# Designing a nanobody against nascent polypeptide-associated complex protein

The target is a protein of the nascent polypeptide-associated complex, which meets new protein chains as they leave the ribosome. The site combines a methionine-rich helix, a group of strands and neighboring loops.

Target sequence: MFGGGGMNPRKMQQMMEQMGIDVDELDATEVVISLDDGTEVVFSDPDVTKMDARGQETYQVLGDPVERDAADAIEAAPADDSDDTDDDDAIPQGDVDIVVQRASVPEDEAREALEAADGDLAAAIDHVDE

Starting nanobody (VHH): EVQLVESGGGLVQPGGSLRLSCAASGFTISSNFMSWVRQAPGKGLEWVSYIIPYTDITNYADSVKGRFTISRDNSKNTLYLQMNSLRAEDTASYYCARMDVFRYSYDVWGQGTLVTVSS

Predicted complex (target, then binder):
Amino acid sequence: MFGGGGMNPRKMQQMMEQMGIDVDELDATEVVISLDDGTEVVFSDPDVTKMDARGQETYQVLGDPVERDAADAIEAAPADDSDDTDDDDAIPQGDVDIVVQRASVPEDEAREALEAADGDLAAAIDHVDE
Amino acid sequence: EVQLVESGGGLVQPGGSLRLSCAASGFTISSNFMSWVRQAPGKGLEWVSYIIPYTDITNYADSVKGRFTISRDNSKNTLYLQMNSLRAEDTASYYCARMDVFRYSYDVWGQGTLVTVSS
């Protein structure tokens, strides 16, 4: 161990710059690692740092990851027929979001299509799909 | 316990060669960013060379490029510095160190080995 005369962090950073080592912090909102068994390791709001030395890029990801099945993340939103859960007059926001996502239309158009189709999700998507 | 132990320093004439060794214990050299750093008498630390983990990609300070070669032997968990065409200005204590590049630090150091280049 280098005895009690440790290097000044600023001088260390200058030395690494002379070495051609670049370190950048990334403002990441999410990191997803997709595994070959169909699961995902998901970091929400991680601390992500990129290092580049001689063209070799290395990323450090720090956080508390969770595992999920990729199929669960995909199927939860779009494939379910809405069973009525009985907002009387109101069209469920979930159905509106599905039409927006599937038909690539603004929320206002998606809501109008659902109202015209009496809340029928498949009919609403067909209505706006052109 | 994490350790680095340097050896191979000594007195050598200008134009001569030395090979420094750095034996690591408590961690695997091949998975770590490893570096040689030197300190000439009365001067600050100067980086010499590094080798990138999991690769054979290396880099050298301009003052030693073409004369020094960093390498590692993963089966012996040992880092080397082959120093050829030595000059008086290469006189220094040479340290093997593990870098934590993400914290801008050397987090493991050896005790150093002295190289003296003199007539």

Structures and binding changes here are all predictions, and none is a measurement. Residues are numbered sequentially along each chain rather than by an antibody scheme. Each design is built on, and compared with, the best so far, called the current lead.

## CDR3 and CDR2 across the helix and strands

What does M99P do in the binder's CDR3? The design scores below the current lead. Met99 rests against Met19 in the target helix, while the proline version cannot be placed reliably. Proline's short ring and constrained backbone may be a poor substitute for a flexible, nonpolar chain here.

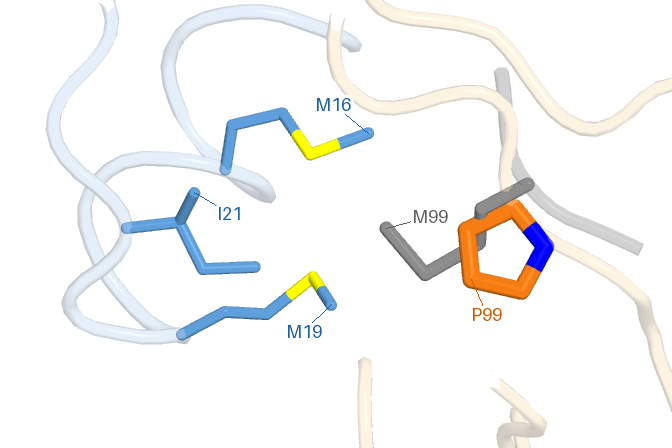
M99P is shown near target Met16, Met19 and Ile21, with the old side chain gray, the new one orange and target residues blue. Each close-up shows one of several predicted models, with close polar atoms joined by dashes; the text goes by what most predictions agree on, which may be fewer bonds.

How does F102G, also in CDR3, compare? It ranks worse. Binder Phe102 lies across Thr49, Met51, Thr58 and Gln60 on the target's strands. The glycine design has no dependable binding geometry, plausibly because nothing remains to cover that surface.

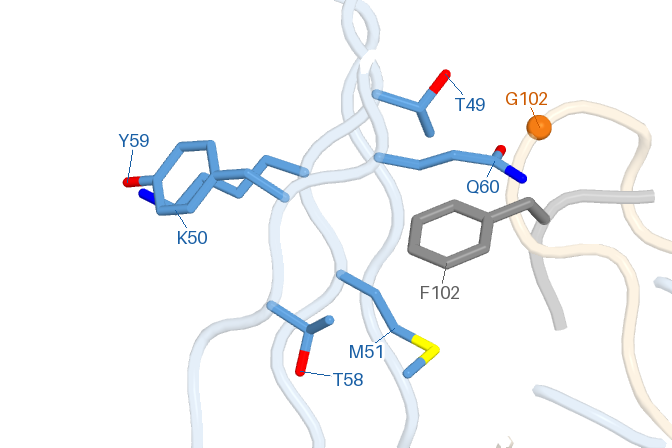
F102G is shown with target Thr49, Met51, Thr58 and Gln60.

What follows from pairing N59Y in CDR2 with S105F in CDR3? The pair is expected to hurt binding. Binder Asn59 hydrogen-bonds to the backbone of target Met19 and touches Arg54, while binder Ser105 only grazes target Met12. The new arrangement is uncertain. Losing the asparagine's bond could matter, but neither replacement is tested alone.

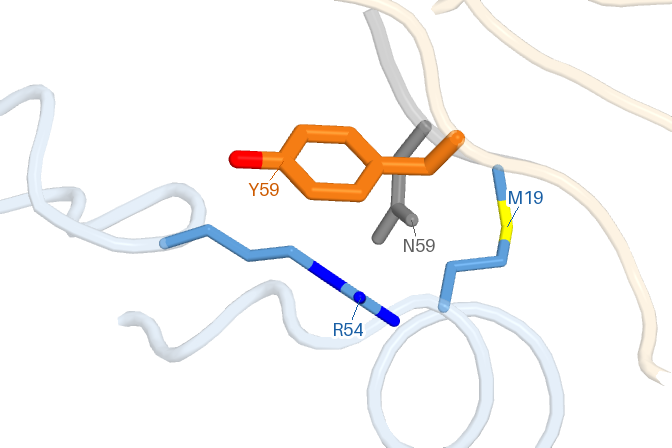
N59Y is shown beside target Met19 and Arg54.

Does I52M in CDR2 make a difference? The design ranks about level with the current lead, which stays. Binder Ile52 contacts target Ala53, Arg54 and Gln56. Methionine keeps Ala53 and Gln56 but drops Arg54, and binder Phe33 loses Ala53. The position appears to tolerate another nonpolar chain of similar size.

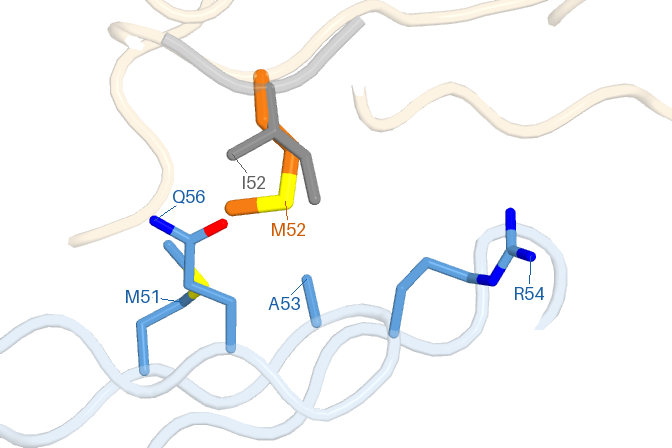
I52M is shown with target Met51, Ala53, Arg54 and Gln56.

Where do F102E and Y106M together leave CDR3? They are predicted to diminish binding, and the complex cannot be modelled with confidence. In the current lead, Phe102 covers the target's strands and Tyr106 meets target Met12 and Met15. Burying glutamate's charge on that uncharged strand patch could be costly, though the two effects cannot be separated.

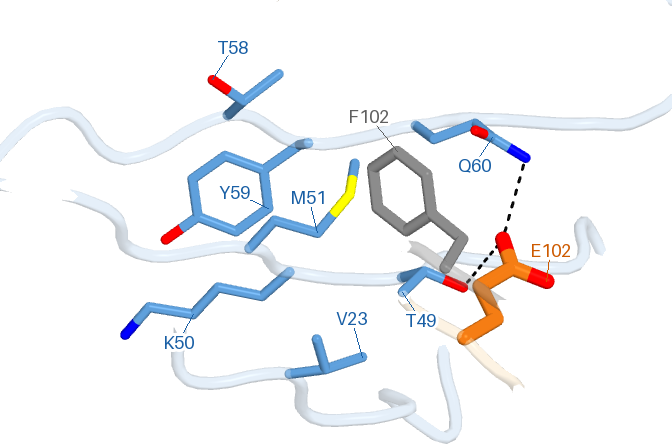
F102E is shown with target residues including Thr49, Met51, Thr58 and Gln60.

## Contacts around the target's methionines and Arg54

What comes of S35A in CDR1? Predicted binding is essentially unchanged, and the replacement is not kept. Binder Ser35 only brushes target Met19, and alanine makes no consistent contact. The serine hydroxyl seems to contribute little.

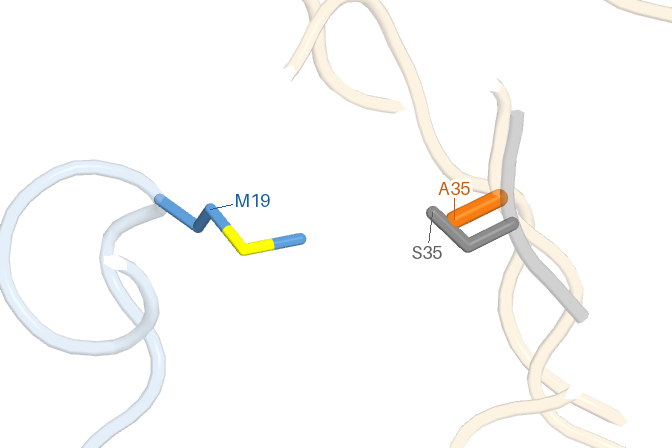
S35A is shown near target Met19.

How does the binder fare with F102W? It scores about the same, so phenylalanine stays. Tryptophan covers the same target residues: Thr49, Met51, Thr58 and Gln60. Set beside the glycine result, this suggests that the patch suits an aromatic face but gains nothing from a larger one.

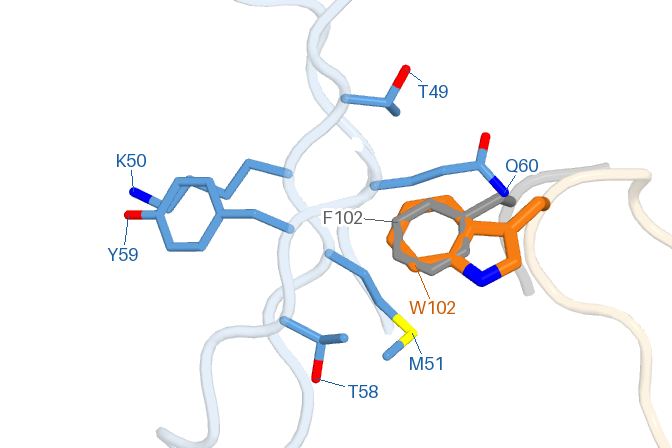
F102W is shown with target Thr49, Met51, Thr58 and Gln60.

What is the effect of Y50F with T58Y in CDR2? This design ranks worse, with no trustworthy placement on the target. Binder Tyr50 hydrogen-bonds to the backbone of target Met19 and leans on Met19 and Ile21. Binder Thr58 bonds to target Arg54 through its own backbone. Phenylalanine lacks the hydroxyl for the first bond, and a bulky tyrosine might disturb the second, so either could be responsible.

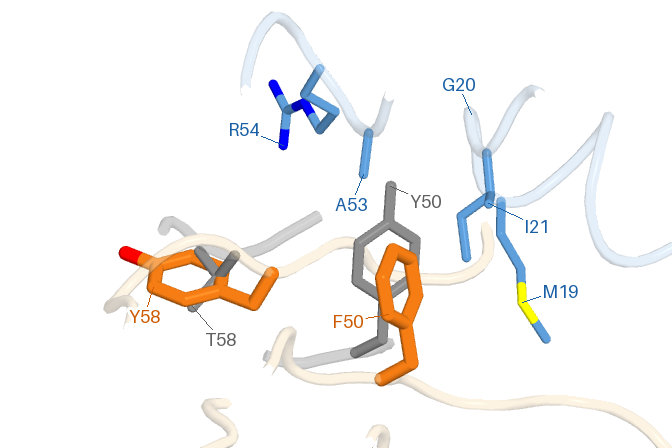
Y50F and T58Y are shown with target Met19, Gly20, Ile21, Ala53 and Arg54.

And Y106F alone in CDR3? It leaves the ranking about where it was and is not adopted. Binder Tyr106 touches target Met12 and Met15, whereas phenylalanine touches only Met12. Neither the hydroxyl nor the Met15 contact appears essential.

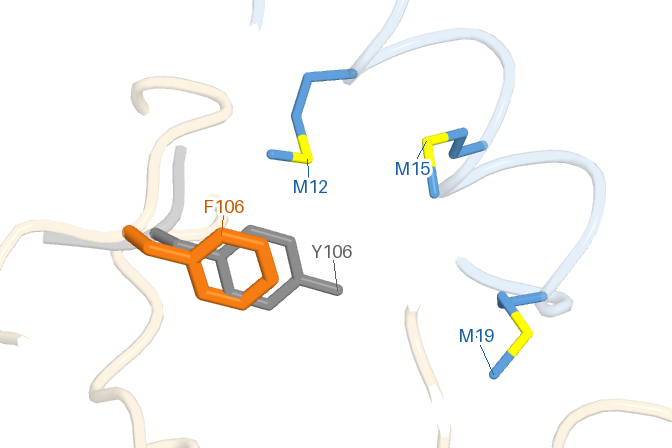
Y106F is shown beside target Met12, Met15 and Met19.

What happens with I57F in CDR2? The replacement is expected to hurt binding. Binder Ile57 sits against Arg54 in a target loop, and the phenylalanine design finds no convincing position. Aromatic rings can stack on arginine, but this one may be too bulky for the space.

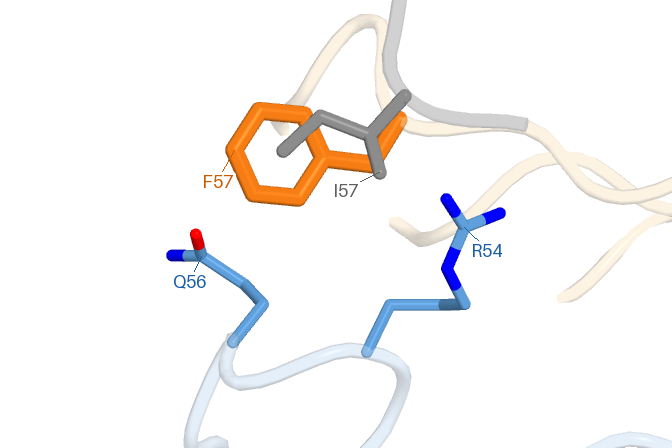
I57F is shown near target Arg54 and Gln56.

How does M99Y in CDR3 rank? It scores below the current lead. Binder Met99 contacts target Met19, but the tyrosine's contacts cannot be reliably assigned. Since proline also ranks worse, the position may need a chain that can flex against the helix, which neither ring provides.

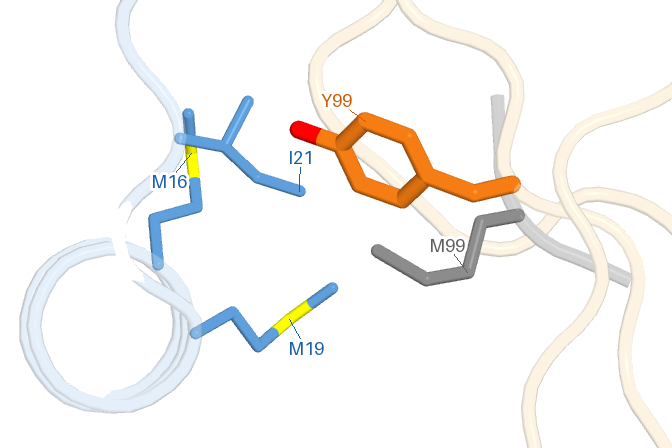
M99Y is shown with target Met16, Met19 and Ile21.

What about S35T in CDR1 combined with I52Y in CDR2? The combination is predicted to diminish binding, and its geometry is unresolved. In the current lead, Ser35 skims target Met19 and Ile52 fits against target Ala53, Arg54 and Gln56. Tyrosine could crowd a spot that accepts methionine, although threonine may also contribute.

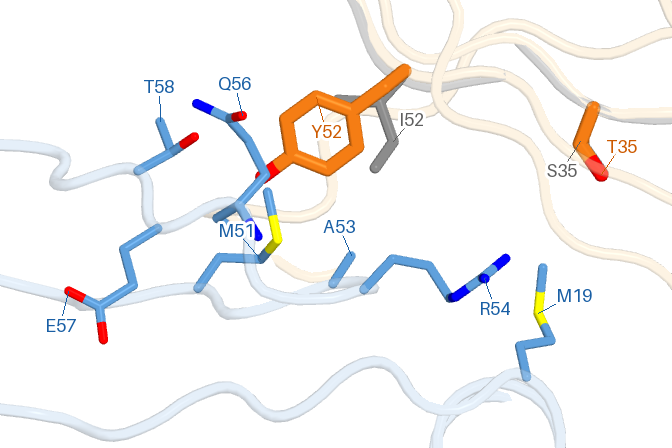
I52Y and S35T are laid onto the earlier design's pose, with target residues including Met19, Ala53, Arg54 and Gln56.

## CDR3 and CDR1 along the helix

What does S105M do in CDR3? It is predicted to boost binding, and the design becomes the current lead. Like the serine before it, binder Met105 makes only glancing contact with target Met12, so the contacts do not explain the gain.

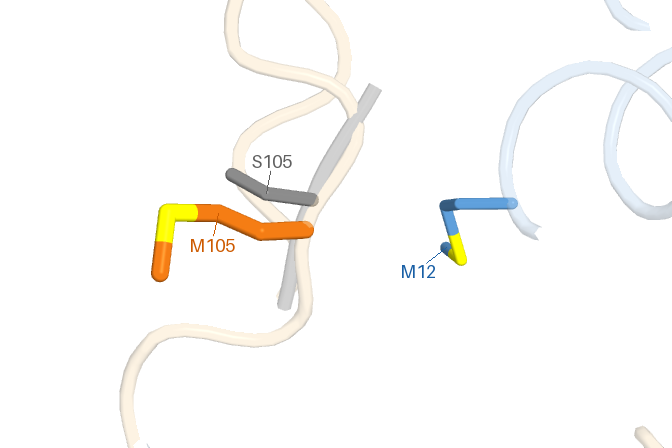
S105M is shown near target Met12.

How do S35I in CDR1 and Y106V in CDR3 fare on that background? The design scores above the current lead, and both replacements carry forward. Binder Ser35 has no stable contact in the preceding model, whereas isoleucine reaches target Met19. Valine keeps the tyrosine's contact with target Met12 but gives up Met15. Binder Phe33 also loses target Ala53, and binder Met99 loses target Met12. Branched nonpolar chains may fit well against these methionines, but the gain belongs to the pair.

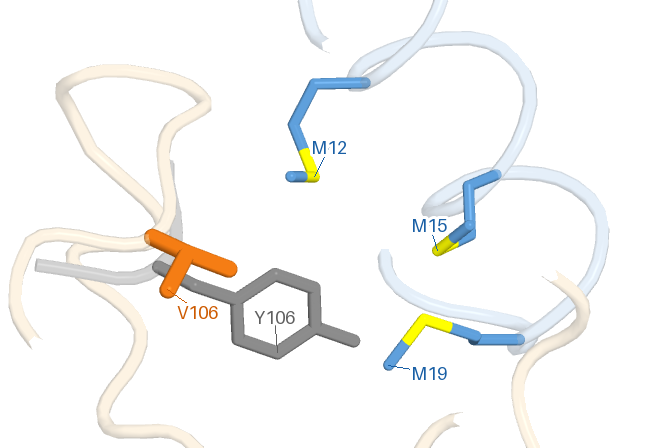
Y106V is shown with target Met12, Met15 and Met19.

What results from adding V101P in CDR3? It ranks better and is kept. Binder Val101 touches target Met16 and Met51, while proline retains only Met51. Binder Met99 also loses target Met16, and binder Tyr104 loses target Met12. These losses do not account for the improvement. Proline may instead steady the loop in a useful shape at this position.

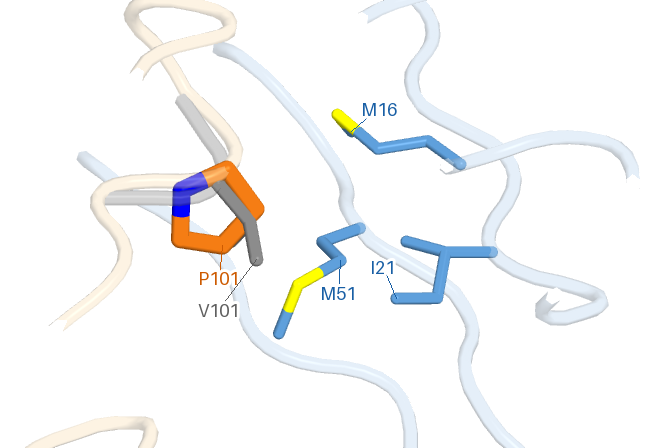
V101P is shown with target Met16, Ile21 and Met51.

## The interface as a whole

The best design carries S35I, V101P, S105M and Y106V. It ranks far better than the starting nanobody, with moderate confidence in its predicted interface.

Final sequence: EVQLVESGGGLVQPGGSLRLSCAASGFTISSNFMIWVRQAPGKGLEWVSYIIPYTDITNYADSVKGRFTISRDNSKNTLYLQMNSLRAEDTASYYCARMDPFRYMVDVWGQGTLVTVSS

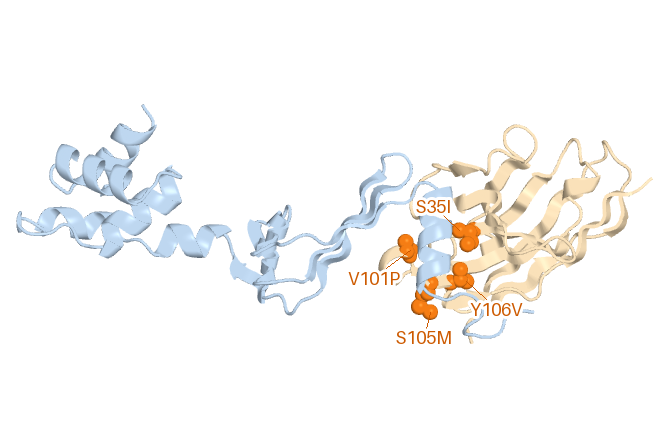
The final complex is shown with the target pale blue, the binder pale orange and side chains that differ from the start as orange spheres.

The predictions favor nonpolar coverage of the target's methionines, supported by a few hydrogen bonds. Binder Trp47, Tyr50 and a flexible Met99 gather around target Met19, whose backbone bonds to binder Tyr50 and Asn59. Binder Phe33 covers target Ile21 and Met51, while binder Tyr104 meets target Gln13, Met16 and Val23. The strands favor an aromatic ring at binder position 102. Near target Arg54, the modelled interface uses medium-sized nonpolar chains at binder positions 52 and 57 and a backbone bond from binder Thr58.

The predictions also favor binder Pro101, Met105 and the pairing of Ile35 with Val106, although Ile35 and Met105 are not among the final model's steady contacts. They argue against proline or tyrosine at binder position 99, glycine at 102 and phenylalanine at 57. Glutamate at 102, tyrosine at 52 and replacements of binder Tyr50, Thr58 or Asn59 also call for caution, though that evidence comes only from paired changes.